Side-chain changes in a minibinder against a Chloroflexota acyltransferase domain protein

The target is a phospholipid/glycerol acyltransferase domain-containing protein from unclassified Chloroflexota, possibly just one domain of it: MGQAYGVRSRIARLIVRVLFAAVFHIRHCGTLPARGPLLVVANHQGWADGFVLAASFPLSAEVRLLGDREGTGKVWWWRAVLRAVGMVITIERTSTTADRAAIAATLAALERGQIVVVFAEGRVSRAESALGPFERGVGYLALRSGAPVLPVWLSGTAELYLRKELATIAGTPRVVPRGVPTKDATLVLARALHDDLARLEPSERAPEPARKRMRWLTNLF

The starting binder has 67 residues: SKEELEDKFDEYMKKIFEKIQEILKRMAKKGGGKATKGEIKELLDNLILFFISFFFPEAVIALKFGN

The site has a charged end and a broad hydrophobic surface. Binder helix 1 runs from the target's loop residues Arg211 and Arg213, past Met214, Trp216 and Leu220, to Trp76 and Trp77 on a target helix. Binder helix 2 lies against another target helix, around Leu19, Ala22 and Val23. All structures and outcomes here are computed, not measured. Each trial is compared with the parent, meaning the best design up to that point.

1. Computed for F17M with G32F: tighter binding to the target. Binder Met17 keeps the phenylalanine's contacts with target Trp216 and Leu220, while Phe32, in the binder's loop, reaches target Ala80 and Val81, where glycine has no lasting contact. Binder Asp10 and Gln21 also gain hydrogen bonds, and Glu3 meets target Arg211. Covering more hydrophobic surface plausibly helps, though neither change is tested alone. Both are carried forward.

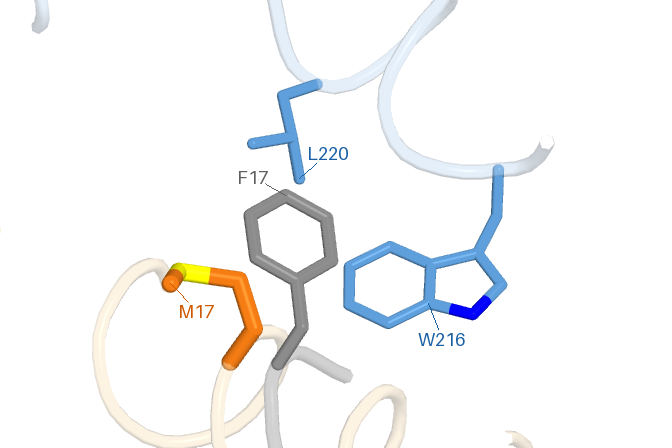
F17M beside target Trp216 and Leu220, with the old side chain gray, the new one orange and target residues blue. Only one of the repeated predictions is pictured each time, with dashes for its possible hydrogen bonds; a bond that most other predictions lack is treated as absent in the text.

2. Here A28P and F32G are examined. Predicted binding is greatly diminished, and the parent stays. In the parent, Ala28 rests against target Trp76 and Trp77, and Phe32 against target Ala80 and Val81; the variant cannot be placed reliably. Proline may distort helix 1 while glycine gives up the loop's hydrophobic contact.

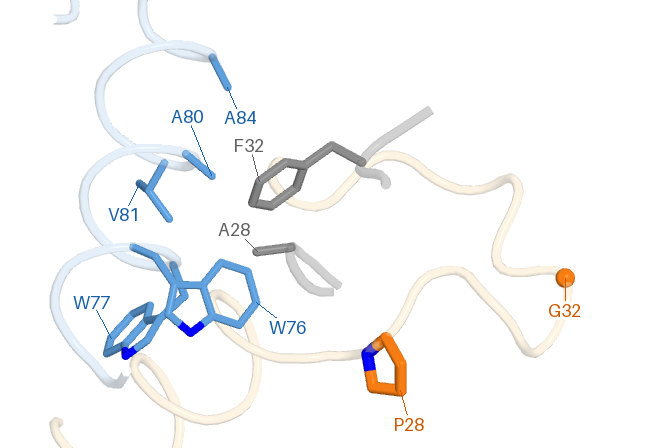
A28P and F32G laid onto the parent's pose, near target Trp76, Trp77, Ala80, Val81 and Ala84.

3. The binder with K25G and A28L roughly matches the parent in predicted binding. Gly25 loses the lysine's contact with target Trp77, and Leu28 touches target Trp76 but no longer Trp77. Either those contacts matter little or the larger leucine compensates. Neither change is kept.

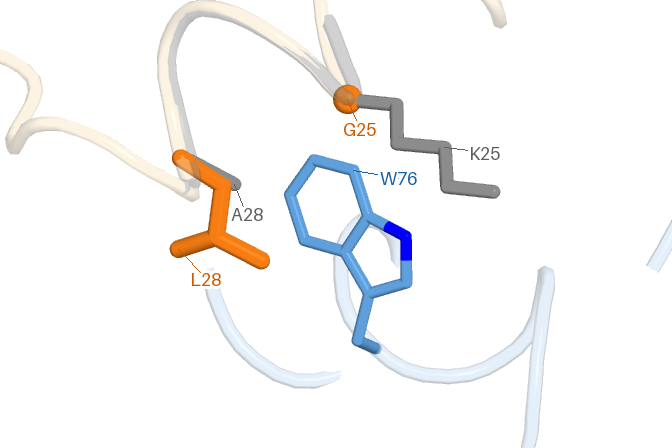
A28L and K25G near target Trp76, with the parent laid onto the new pose.

4. Computed for K14L with F55M: essentially unaltered binding, so the parent stands. Binder Leu14 lies against target Trp216 as lysine does, suggesting that a hydrocarbon chain is enough there. Met55 loses the phenylalanine's contact with target Ala22, perhaps offset by binder Phe32 reaching target Ala84 and binder Phe51 reaching target Val18.

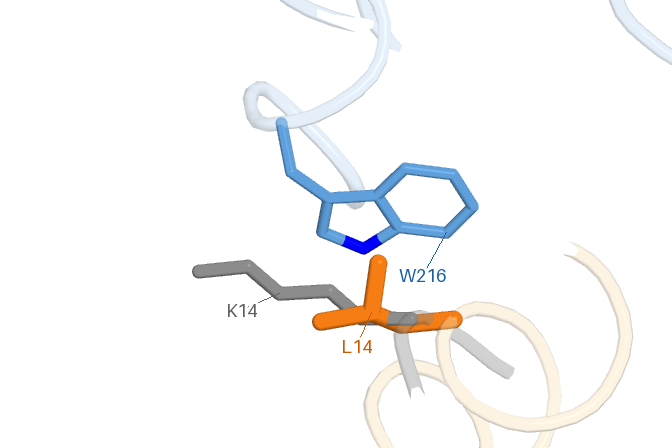
K14L beside target Trp216.

5. Here the changes are D10A and K25G. Modelled binding falls sharply, with no dependable placement of the binder, and both are dropped. The parent's Asp10 forms a salt bridge with target Arg213, touches Met214 and makes a backbone hydrogen bond to Trp216, while its Lys25 leans on target Trp77. Since K25G is tolerated in trial 3, the missing carboxylate is the likelier cause.

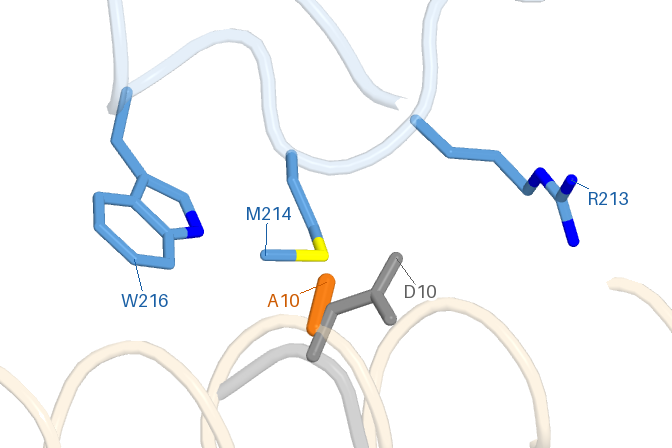
D10A with target Arg213, Met214 and Trp216.

6. The binder with Q21I and F54M is predicted to outbind the parent. Ile21 gives up glutamine's hydrogen bond to the target's Leu220 backbone, but stays on Trp77 and adds Phe221. Binder Met54 retains target Ala22 and Val23 while losing Leu162. Binder Phe32 and Phe51 pick up target Ala84 and Val18 respectively, and binder Glu3 leaves target Arg211. A nonpolar residue may suit the aromatic surroundings of position 21, but the credit belongs to the pair, and both enter the parent.

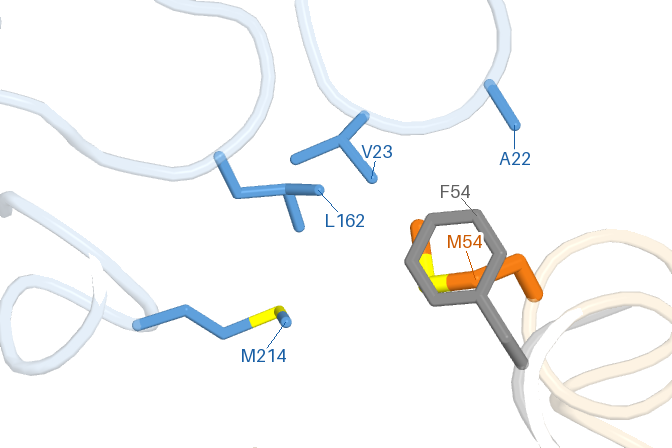
F54M among target Ala22, Val23, Leu162 and Met214.

7. Computed for D7N with L24M: about the same binding. Binder Asn7 replaces a salt bridge to target Arg211 with a hydrogen bond, so a neutral polar partner may suffice. Binder Met24 stays on target Trp77 and trades Val81 for Trp78. The parent is retained.

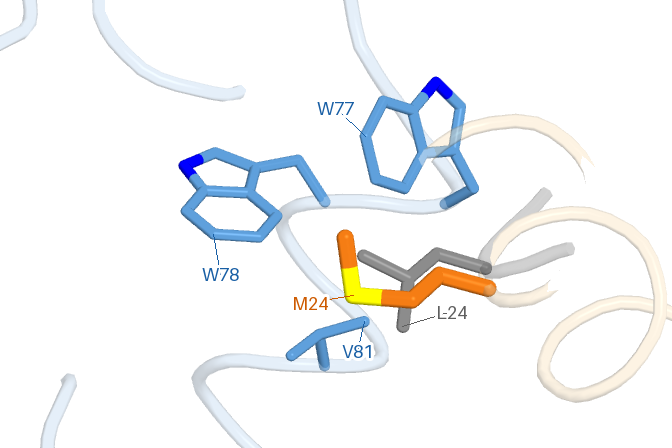
L24M with target Trp77, Trp78 and Val81.

8. Here M17E and F32Y are examined. Predicted binding is much weaker, no trustworthy pose emerges, and the pair is discarded. Glutamate puts a charge where binder Met17 meets target Trp216 and Leu220, and tyrosine adds a hydroxyl where binder Phe32 meets target Ala80, Val81 and Ala84. Burying polar groups without partners is costly, so either could be responsible.

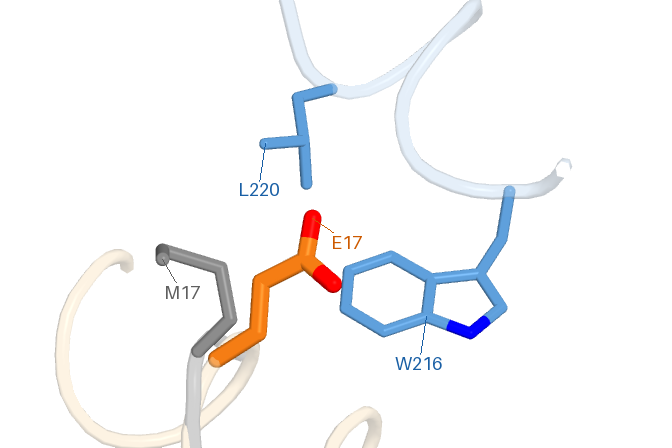
M17E laid onto the parent's pose, beside target Trp216 and Leu220.

9. The binder with E6K and L24M underperforms the parent in predicted binding and is set aside. Binder Glu6 forms salt bridges with target Arg211 and Arg213, whereas Lys6 brings a positive charge close to Arg213. Binder Met24 keeps target Trp77 but loses Val81. With L24M tolerated in trial 7, repulsion is the more probable explanation, despite a new bridge from binder Glu3 to target Arg211.

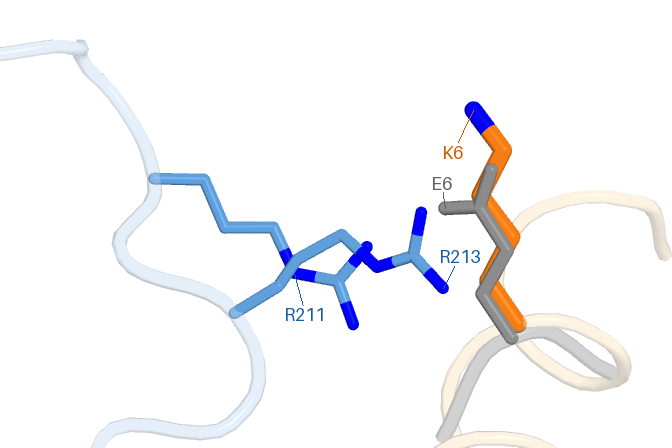
E6K beside target Arg211 and Arg213.

10. Computed for E6Y with D7Q: far weaker binding. Binder Tyr6 lies against both target arginines without balancing their charge, Gln7 has no stable contact, and Asp10 loses its bridge to target Arg213. New contacts elsewhere, including a bridge from binder Glu3 to target Arg211, apparently cannot replace the acidic cluster. Neither change is kept.

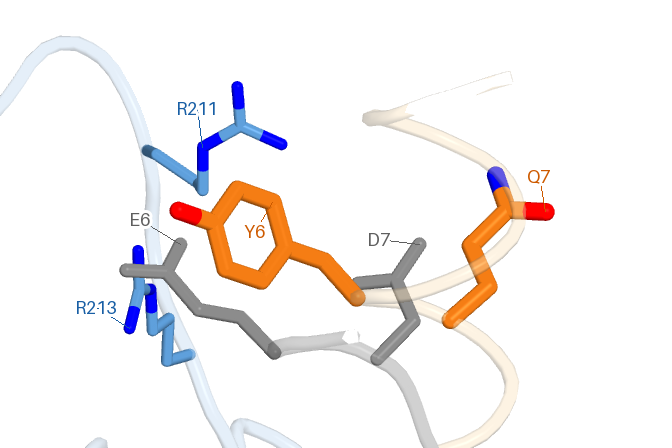
E6Y and D7Q with target Arg211 and Arg213.

11. Here E6R is paired with K25L. Expected binding drops steeply, and the parent stays. The changes replace the binder's Glu6, which bridges target Arg211 and Arg213, and its Lys25, which touches target Trp77. Repulsion among arginines would agree with trial 9, but the variant's position is too uncertain to show it.

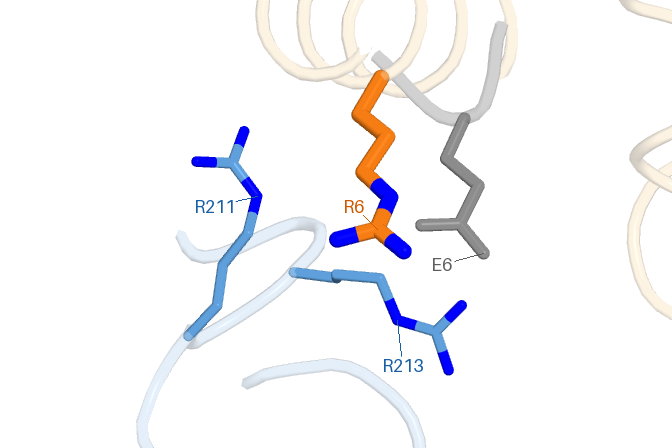
E6R near target Arg211 and Arg213.

12. The binder with M17Y and K29L is predicted to fall far short of the parent and is not pursued. Tyr17 still contacts target Trp216 and Leu220, and Leu29 settles against target Trp76, which lysine only grazes. These contacts do not explain the loss, although a poorly accommodated hydroxyl at position 17 is one possibility.

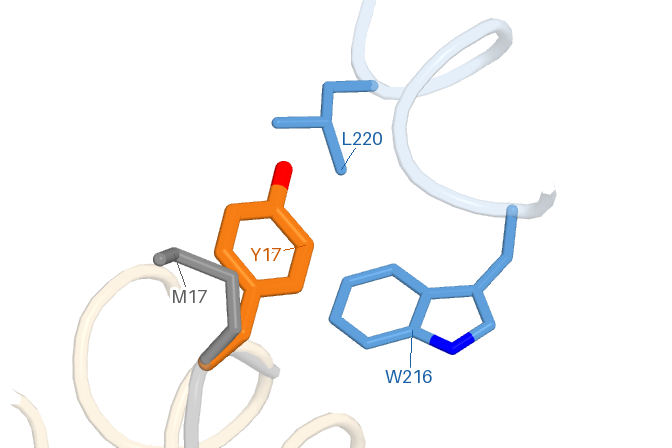
M17Y beside target Trp216 and Leu220.

13. Computed for K14M with F32L: little difference in binding, and no new parent. Binder Met14 remains on target Trp216, much like leucine in trial 4. Binder Leu32 holds target Val81 and Ala84 but loses Ala80, while binder Leu24 gains target Trp78. An aromatic ring seems dispensable at position 32.

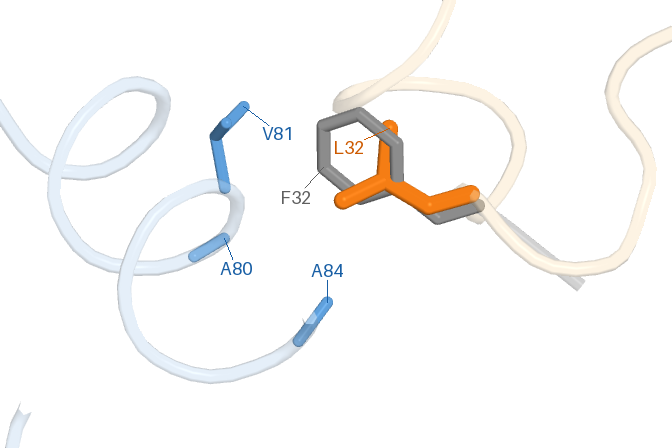
F32L with target Ala80, Val81 and Ala84.

14. Here E6D and K14M are examined. Predicted binding is diminished, so both are dropped. Binder Asp6 still bridges both target arginines and Met14 still touches target Trp216, leaving no obvious cause in the contacts. Because K14M is tolerated in trial 13, the shorter aspartate may be making its bridges with poorer geometry.

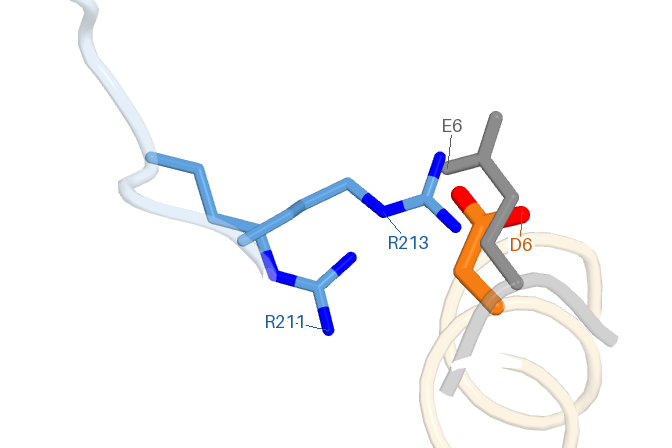
E6D beside target Arg211 and Arg213.

15. The binder with F32I and F50Q trails the parent in modelled binding and is rejected. Ile32 keeps target Ala84 but loses Ala80 and Val81, and Gln50 lacks even the phenylalanine's light contact with target Leu19 and Val23. Both reduce hydrophobic coverage, and their effects cannot be separated.

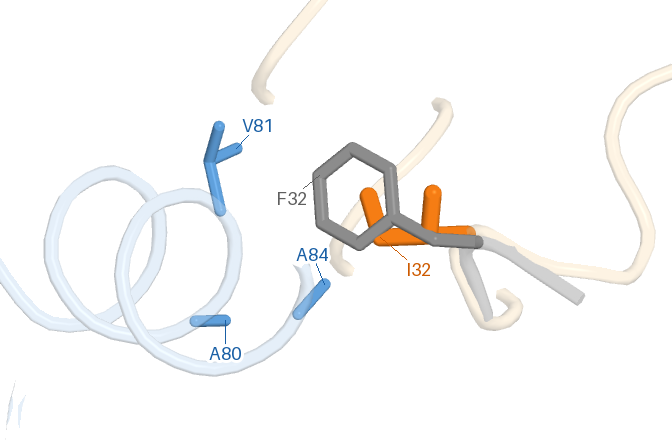
F32I with target Ala80, Val81 and Ala84.

16. Computed for F51A with M54A: tighter binding. Binder Ala51 only brushes target Leu19 and Ala22, whereas phenylalanine sits against Val18 and Leu19. Binder Ala54 keeps target Ala22 and Val23 and adds a backbone hydrogen bond to Arg163. Elsewhere, binder Leu47 reaches target Leu19, binder Glu3 touches target Arg211, and binder Asp10 hydrogen-bonds to the target's Met214 backbone. Smaller side chains may let helix 2 sit closer. Both changes are kept.

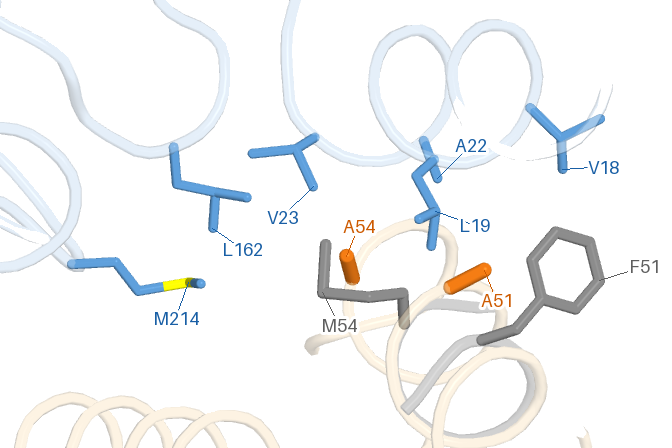
M54A and F51A among target Val18, Leu19, Ala22, Val23, Leu162 and Met214.

The best design overall carries F17M, Q21I, G32F, F51A and F54A. Its interface is modelled with confidence, and its predicted binding is far better than the start's.

Final sequence: SKEELEDKFDEYMKKIMEKIIEILKRMAKKGFGKATKGEIKELLDNLILFAISAFFPEAVIALKFGN

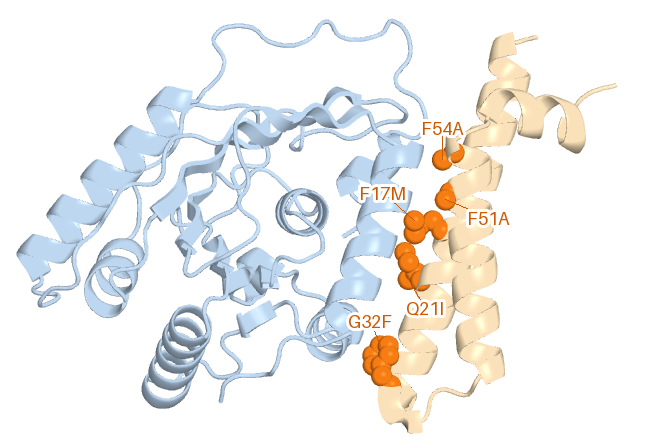
The whole final complex, with the target pale blue, the binder pale orange and side chains that differ from the start as orange spheres.

The predictions favor an acidic beginning to helix 1, facing target Arg211 and Arg213. Binder Glu6 and Asp10 look most important, while position 7 appears to accept asparagine. Every variant replacing Glu6 fares worse, even the one with aspartate, though each carries a second change.

Further along, they favor nonpolar binder side chains: Met17 against target Trp216 and Leu220, Ile21 and Leu24 around target Trp77, and phenylalanine or perhaps leucine at position 32 against target Val81 and Ala84. Binder position 14 appears to accept lysine, leucine or methionine. On helix 2, the preferred combination keeps Phe50, which finally rests on target Val23, Met214 and Trp216, with alanines at both 51 and 54. The predictions argue against positive charge at binder position 6, proline within helix 1, and charged or polar groups at positions 17, 32 and 50.